Designing a nanobody against a Sphingopyxis McjB domain protein

The target is the microcin J25-processing protein McjB C-terminal domain-containing protein from Sphingopyxis.

Target sequence: MFIPLRPGLYHRQLGADHIFFDLPADRYFLLPPKYVRTWERYLTDKASHSDLSRLRDWNLIARGNVEGRSTDLPPRTPTSSLFDTSFAGVSFASAAWTIWVQRRARGDLRRRGIYRIVQQLERDGLASLSCDDGVASDVTVAFRAGRRYVSAADQCLVRGIAMKRMLARRGCSALLVFGVTMPFSAHCWVQAGESVLTDPLDVICRYQPIFSV

Starting nanobody, numbered sequentially along the chain: EVQLLESGGGLVQPGGSLRLSCAASGFTFSDAAMSWVRQAPGKGPEWVSGILDEGDYIYYARSVKGRFTISRDNSKNTLYLQMNSLRAEDTAVYYCARTPDDLFIISGSSGFDYRGQGTLVTVSS

Co-folded model of the target and the binder:
């Protein structure tokens, strides 16, 4: 019998390390070595009833019925980046607009925290999984043009939220992807299909996805 | 009363070295996972490094791996951070923190238990 992770907890294995993203608590953690054997038995469907009881006591797996919960598809492996394209033809108004939406996203993030924003992004998501290449390119270029006018603090998350919202207003479905690597670093980016919109491709290739919305 | 007292900060040129110390009291230091967390001006906290209670497992942020060395002396209730090859981006107030729940928290806004004022490290020409 399969018991999923508790709601809002996401996991990625990187070599011998197990990294978790706890979205409601807005934190990442590593699994201490003393828990790894029990956890790996769970991952390979070899957990005993005692193992499952420990995993519940550690608050890693669901305590009740959570069927129909895991609908997130993994993001496609990116093969290109529109961020790498030349800056051309963006209006001053478009660049200014991206600055404003990022300031609004920063305020929202400070007031509500990431969990509530993710819940909103899930509710406001498009039924279509497509994104017009022209729209994606236009938004990417506008964000690049406005980039130096936005504070360095927490730029990837604020930028990602703002870009995903702006793309959605223009009928473009894109994922905000959270990635991790070891030695530990966390980053987030926006991806439409196999194209990265927020970062050079070589930067993103160092990260493994742990969560997307 | 839990107390964590950071020291050893100062002004240093790029490429230089500093050693930070954190004296701990008011809890069983040998039972706690410990971390260094830094906060640059205008930025949120950034986890730098962590060490488990026995010192046998050590983790570093990608930004400092290979340049910084964390260590602990449980007989002296002291946590250390040796910082080599310092860069301008290492400029920050450095805090030591404990993780009271046996979770090894490596990022985020919660779960770190800060008690000290931190120690300022400035890397500048």
């Amino acid at each position: 019998m399969f018991i999923p992770l508790r709601p809002g907890l996401y996991h990625r294995q990187l070599g011998a390390d197990h990294i978790f993203f706890d979205l409601p608590a807005d934190r990442y953690f590593l699994l201490p070595p003393k828990y790894v054997r029990t956890w790996e038995r769970y991952l390979t469907d070899k957990a005993s009833h005692s193992d499952l009881s420990r995993l519940r006591d550690w608050n890693l797996i669901a305590r009740g019925n959570v069927e129909g919960r895991s609908t997130d598809l993994p993001p496609r492996t990116p093969t290109s980046s529109l961020f790498d394209t030349s800056f051309a033809g963006v209006s001053f108004a478009s660049a200014a607009w991206t600055i404003w939406v990022q300031r609004r996203a920063r305020g929202d993030l400070r007031r509500r925290g990431i969990y509530r924003i993710v819940q909103q992004l899930e509710r406001d998501g498009l039924a279509s999984l497509s994104c017009d290449d022209g729209v994606a390119s236009d938004v990417t270029v506008a964000f690049r043009a406005g980039r130096r006018y936005v504070s360095a603090a927490d730029q990837c998350l604020v930028r990602g939220i703002a870009m995903k919202r702006m793309l959605a207003r223009r009928g473009c479905s894109a994922l905000l992807v959270f990635g991790v690597t070891m030695p530990f670093s966390a980053h987030c980016w926006v991806q439409a299909g196999e194209s990265v919109l927020t970062d050079p491709l070589d930067v993103i290739c160092r990260y493994q996805p742990i969560f997307s919305v | 009363e839990v107390q964590l007292l950071e020291s050893g900060g100062g002004l240093v040129q790029p490429g230089g070295s500093l050693r930070l110390s954190c004296a701990a009291s008011g809890f069983t230091f040998s039972d706690a996972a410990m971390s260094w967390v830094r906060q640059a001006p205008g930025k949120g906290p950034e986890w730098v490094s962590g060490i488990l209670d026995e010192g046998d497992y050590i983790y570093y942020a990608r930004s400092v791996k290979g340049r910084f060395t964390i260590s602990r002396d449980n007989s002296k209730n002291t946590l250390y951070l040796q910082m080599n090859s310092l860069r301008a981006e290492d400029t920050a107030v450095y805090y030591c923190a404990r993780t009271p729940d046996d979770l090894f928290i490596i990022s985020g806004s919660s779960g770190f238990d800060y008690r000290g004022q931190g120690t300022l490290v400035t890397v500048s020409s």

Every structure and outcome here is a computed view of the interface, with nothing measured in a lab.

1. What do the mutations I105L and S110I in the binder's CDR3 loop do? They are predicted to diminish binding sharply. In the starting design, I105 rests against target R27, and S110 hydrogen-bonds to the backbone of target A25. The variant cannot be placed reliably, so its contacts offer no explanation. The starting design remains the baseline.

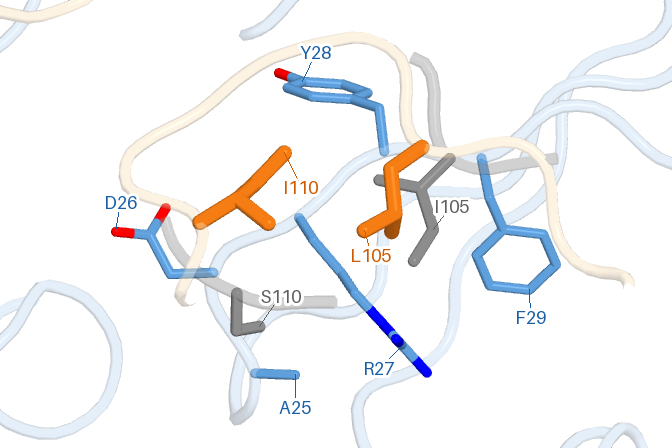
I105L and S110I near target A25 and R27, with old side chains in gray, new ones in orange and target residues in blue. Here and below, any dashes link polar atoms that lie close in one sampled model; the text counts only contacts that most of the models share.

2. How does the binder fare with D102F, F104Q, I105F and S107E, all in CDR3? Predicted affinity is far lower. In the baseline, binder F104 and S107 pair their backbones with target L30 and Y28, I105 meets target R27, and D102 grazes target P32 and Y35. No dependable binding arrangement emerges for the variant, and none of the four mutations can be singled out. All are dropped.

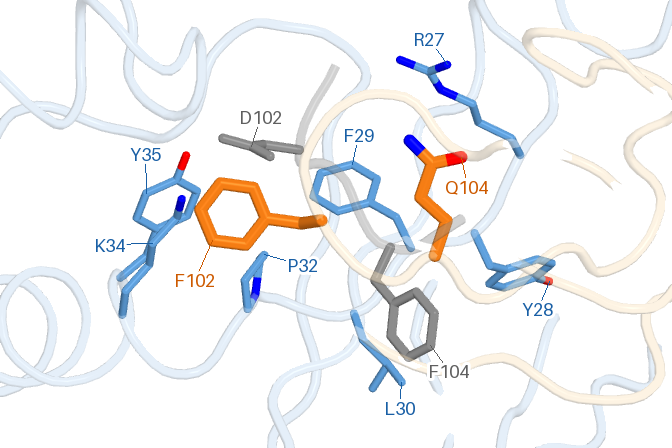
D102F and F104Q, overlaid on the baseline pose, near target L30, P32 and Y35.

3. What if Y59M in CDR2 is paired with F104N? The pair is computed to be strongly unfavorable and is discarded. Both original aromatic residues lie against target L30. A small, polar asparagine may cover that leucine poorly, but the variant's position is too uncertain to confirm this.

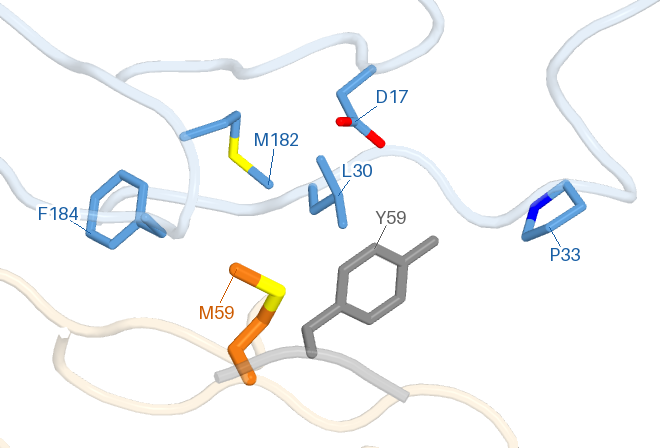
Y59M beside target D17, L30 and M182.

4. And if the same binder positions become Y59F and F104H? Predicted binding is greatly reduced, and the baseline stands. Both positions keep a ring, but 59 loses its hydroxyl and 104 becomes more polar. No trustworthy pose is available, though rounds 2 to 4 all put a more polar residue at 104, which suggests that target L30 prefers a nonpolar neighbor there.

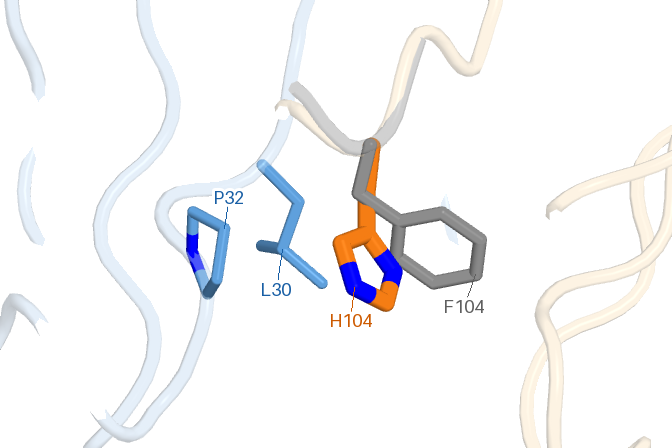
F104H beside target L30 and P32.

5. What comes of I105V with S107L? The variant underperforms by a wide margin in silico and is set aside. Valine shortens the side chain that meets target R27, while leucine adds bulk where binder S107 sits against target Y28 and F184. With no settled placement of the nanobody, the cause stays open.

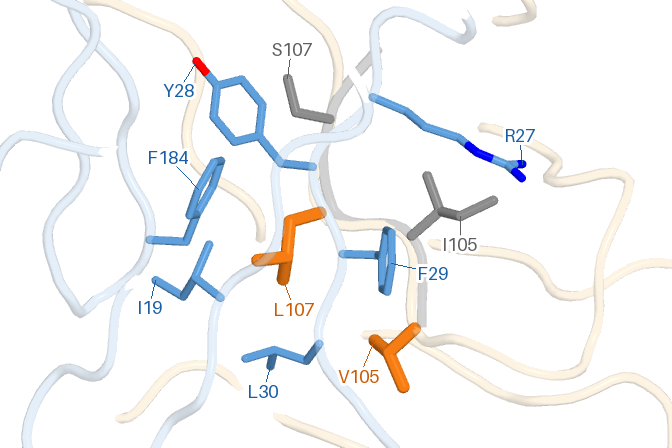
S107L and I105V near target R27, Y28 and F184.

6. How do Y57R, Y59I, I105W and S109Y act together? Predicted binding is essentially unchanged. Binder R57 gives up the tyrosine's contact with target P33 for a salt bridge to D17 and contact with L30. Binder I59 touches target M182 as well as L30, W105 stays on target R27, and Y109 finds no lasting partner. Elsewhere, binder L103 reaches target Y35 and S107 adds a hydrogen bond to target Y28, while S110 loses its bond to target A25. The new contacts bring no net gain, and the mutations are not kept.

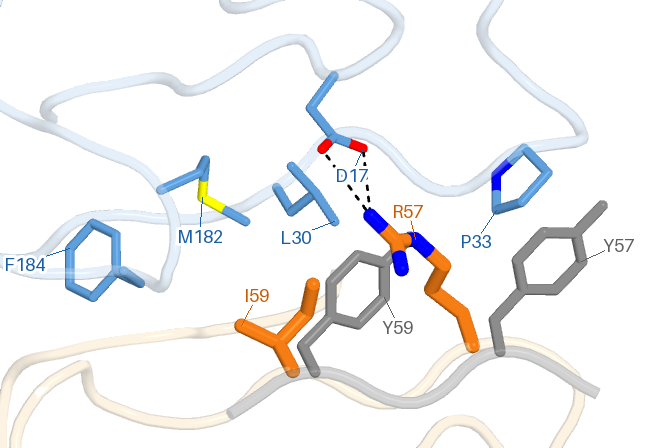
Y59I and Y57R near target D17, L30, P33 and M182.

7. What happens with Y57L and Y59L in CDR2? Predicted affinity stays about level, so the baseline is retained. The leucines take over the tyrosines' contacts with target P33 and L30, suggesting that neither position strictly needs a ring. Binder L52 slips off target P33, F104 stops leaning on target L30, and Y60 loses its backbone bond to target F184, all without evident net cost.

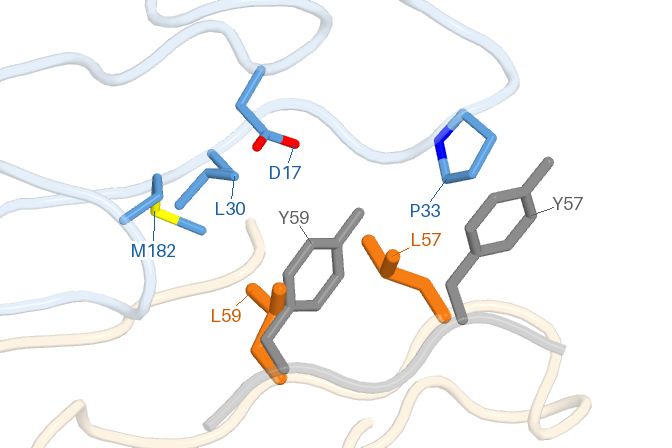
Y59L and Y57L near target L30 and P33.

8. What is the effect of L52F in CDR2 with D102E in CDR3? The pair is predicted to boost binding. Where binder L52 touches only target P33, F52 spans P32 and P33, and aromatic faces generally sit well against proline rings. Binder E102, like the aspartate before it, only skims the target. Binder S107 also gains a hydrogen bond to the backbone of target Y28, as S110 loses its bond to target A25. The broader proline contact is a plausible cause, though it is not tested alone. Both mutations enter the baseline.

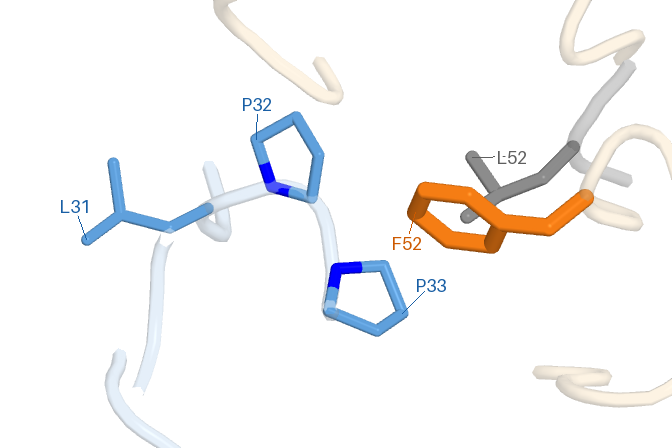
L52F beside target L31, P32 and P33.

9. Where do L103D and S107V take this baseline? Predicted binding is much reduced, and neither is kept. Binder L103 lies against target F29, whereas D103 turns to a salt bridge with target K34 and a hydrogen bond with Y35. Binder V107 keeps the backbone pairing with target Y28 but lacks serine's additional hydrogen bond. The nanobody shifts, and its F104 leaves target L30, backbone bond included, for F29, P32 and Y35. The new polar contacts apparently cannot make up for disturbing the loop's fit along the target strand.

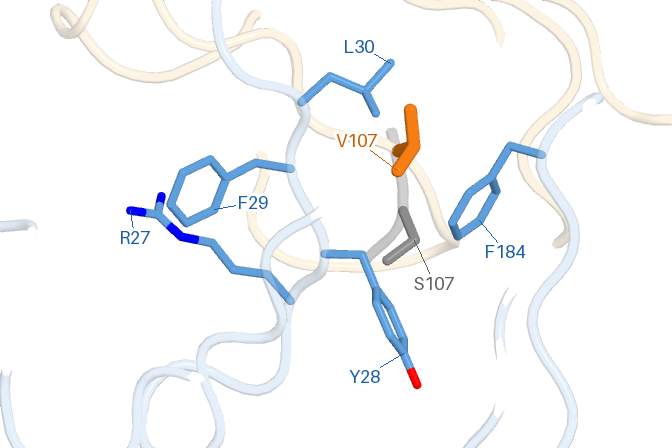
S107V near target Y28, L30 and F184.

10. What about L103W together with I106P? This combination is computed to be highly unfavorable and is dropped. In the baseline, binder L103 touches target F29, while I106 nestles among target Y28, F29, L30 and F184 and pairs its backbone with Y28. Proline has no amide hydrogen and restricts the chain, so it may break that pairing. The variant yields no reliable pose, however, and tryptophan could contribute too.

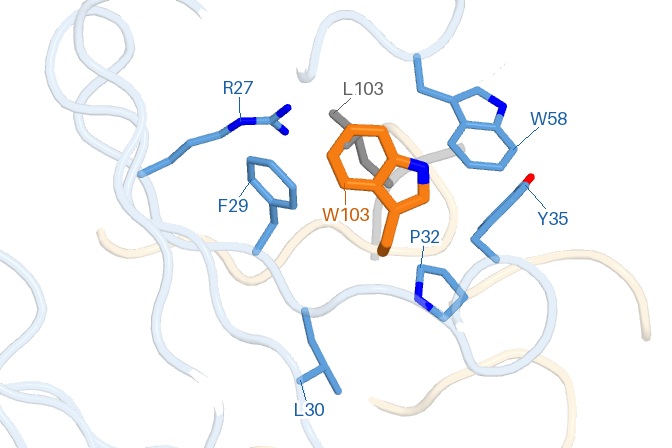
L103W near target F29, P32 and Y35.

11. How does the binder respond to I105W and G108Y? Its predicted affinity is much lower, with no well-defined complex, and the baseline holds. Binder I105 contacts target R27, and G108 brushes target D26. Because W105 is tolerated in round 6, suspicion falls on replacing the small, flexible glycine, although the two variants differ elsewhere as well.

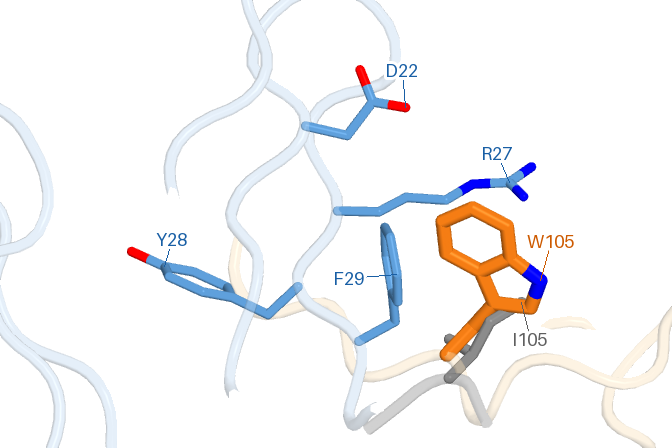
I105W near target D22, R27 and F29.

12. What follows from F104L and I106L? Predicted binding is improved, and both join the baseline. The leucines preserve the backbone bonds to target L30 and Y28 and touch the same residues as their predecessors. The gains appear elsewhere: binder F52 extends to target L30 and L31, and E102 forms a salt bridge with target K34. Reshaping these side chains while keeping them nonpolar may let the neighboring residues settle better, but neither mutation can be credited alone.

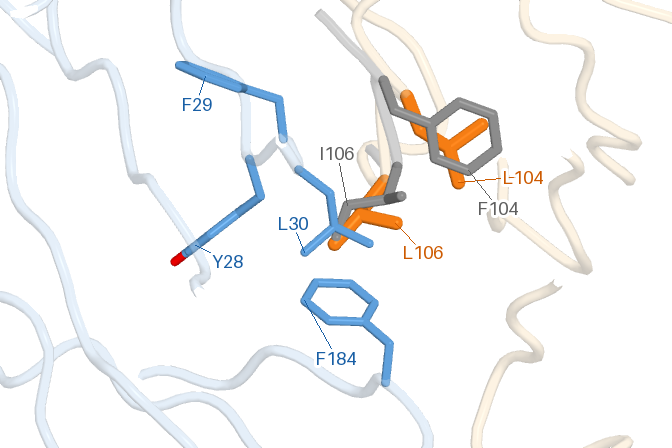
I106L and F104L among target Y28, F29, L30 and F184.

13. What results when the reversal F52L accompanies S107F? The variant heavily underperforms in silico and is not adopted. Binder F52 covers target L30 through P33, while L52 reaches only P32. Binder F107 pairs its backbone with target Y28 and contacts Y28, L30 and F184, but has no hydroxyl to offer. Also lost are the bonds from binder Y59, Y60 and E102 to target D17, F184 and K34, respectively. Less coverage at 52, more bulk at 107, or both may loosen the wider interface.

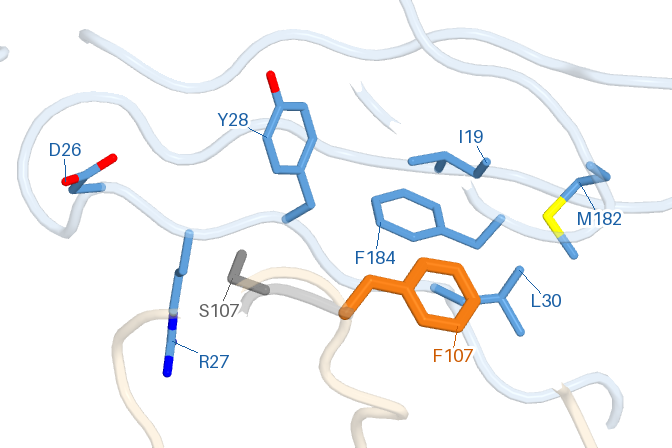
S107F near target Y28, L30 and F184.

14. What difference do D101G and L103I make? Predicted binding is about the same, so neither is carried forward. Binder position 101 has no stable target contact as either aspartate or glycine. Binder I103 keeps leucine's contact with target F29 and gives up L31, which suggests that the latter is dispensable.

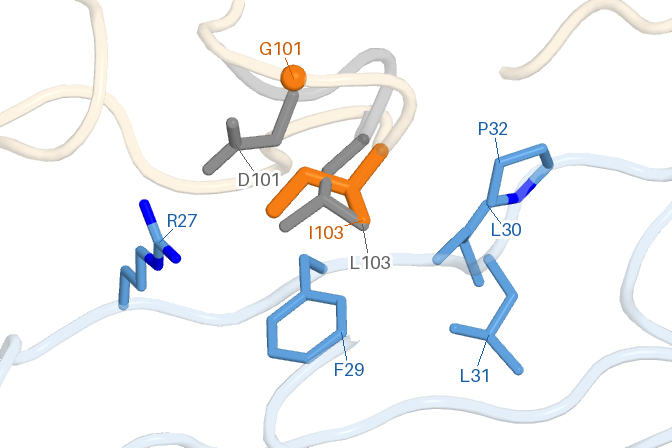
L103I and D101G with target F29 and L31.

15. How do S107K and S110N compare with the baseline? They are computed to be roughly neutral and are left out. Binder S107 touches target R27 and hydrogen-bonds to the Y28 backbone, whereas K107 pairs backbone to backbone with target Y28 and lies along Y28 and F184. A long, flexible side chain can evidently fit here. Binder N110 loses serine's bond to the backbone of target D26, with no apparent net penalty.

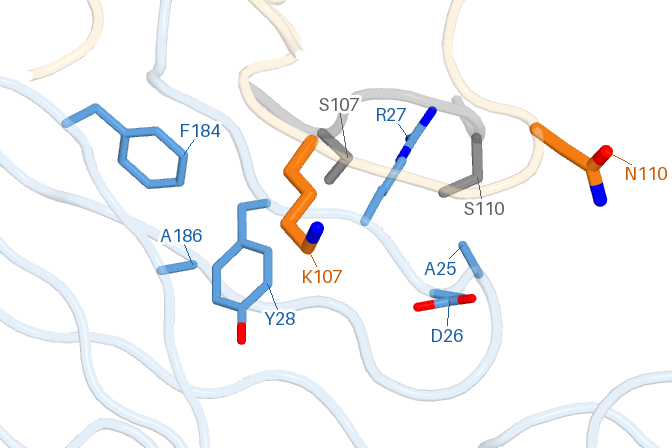
S107K and S110N near target D26, Y28 and F184.

16. What do F52G, E102D, L104V and G111A do as a set? They are predicted to diminish binding and are rejected. Glycine at binder 52 removes the ring's contacts with target L30 through P33. The shorter D102 hydrogen-bonds to target Y35 instead of bridging to K34. Binder V104 keeps its backbone bond to target L30, and A111 only grazes target R27. Binder Y57 picks up target P32, but Y59 loses its bond to target D17. The missing ring and salt bridge are likely contributors, though neither is isolated.

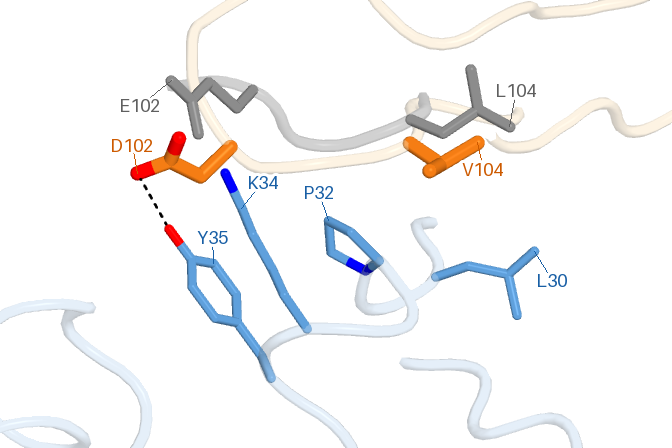
L104V and E102D near target L30, K34 and Y35.

17. What happens when A33V in CDR1 is combined with T99N, L103I and S110H in CDR3? The variant outperforms the baseline in silico, and all four are kept. Binder positions 33 and 99 have no persistent target contact before or after. Binder I103 holds target F29 but not L31, H110 loses the bond to target D26, and F52 lets go of target L30. These contacts do not explain the improvement.

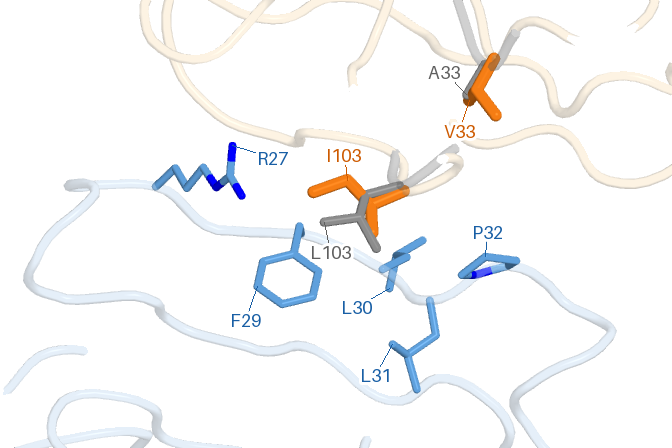
L103I and A33V with target F29, L30 and L31.

The best design overall comes from round 17 and carries A33V, L52F, T99N, D102E, L103I, F104L, I106L and S110H. Its predicted binding is far better than that of the starting nanobody, and its interface is modelled with confidence.

Final sequence: EVQLLESGGGLVQPGGSLRLSCAASGFTFSDAVMSWVRQAPGKGPEWVSGIFDEGDYIYYARSVKGRFTISRDNSKNTLYLQMNSLRAEDTAVYYCARNPDEILILSGSHGFDYRGQGTLVTVSS

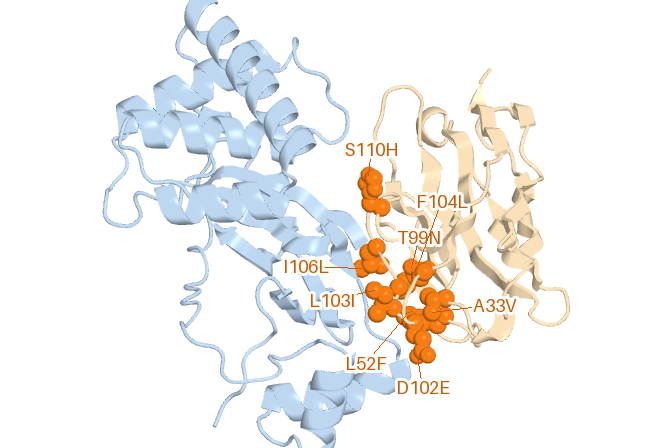
The whole final complex, with the target in pale blue, the binder in pale orange and side chains that differ from the start as orange spheres.

What, then, does this target want from a binder? The predictions favor a CDR3 that runs along target R27 to L30, with binder positions 104 and 106 pairing their backbones with target L30 and Y28. Nonpolar side chains suit this stretch of the binder: leucine at 104 and 106, leucine or isoleucine at 103 against target F29, and isoleucine at 105 against target R27. Serine at binder 107 adds a hydrogen bond to target Y28, though lysine is tolerated.

Around that core, the favored designs have phenylalanine at binder 52 over target P32 and P33, and glutamate at binder 102 within reach of target K34. Binder 57 and 59 keep their tyrosines but accept some substitutes. The binder's framework, never mutated here, also takes part: W47, Y60, R62 and K65 engage target P183 to S185.

The predictions argue against polar residues at binder 104, aspartate at 103, proline at 106, tyrosine at 108, and leucine, valine, phenylalanine or glutamate at 107, as well as against removing the ring at 52. Each warning comes from mutations made in combination, so each is an inference. Extra contacts alone are a poor guide, since a new salt bridge can accompany unchanged or much weaker predicted binding.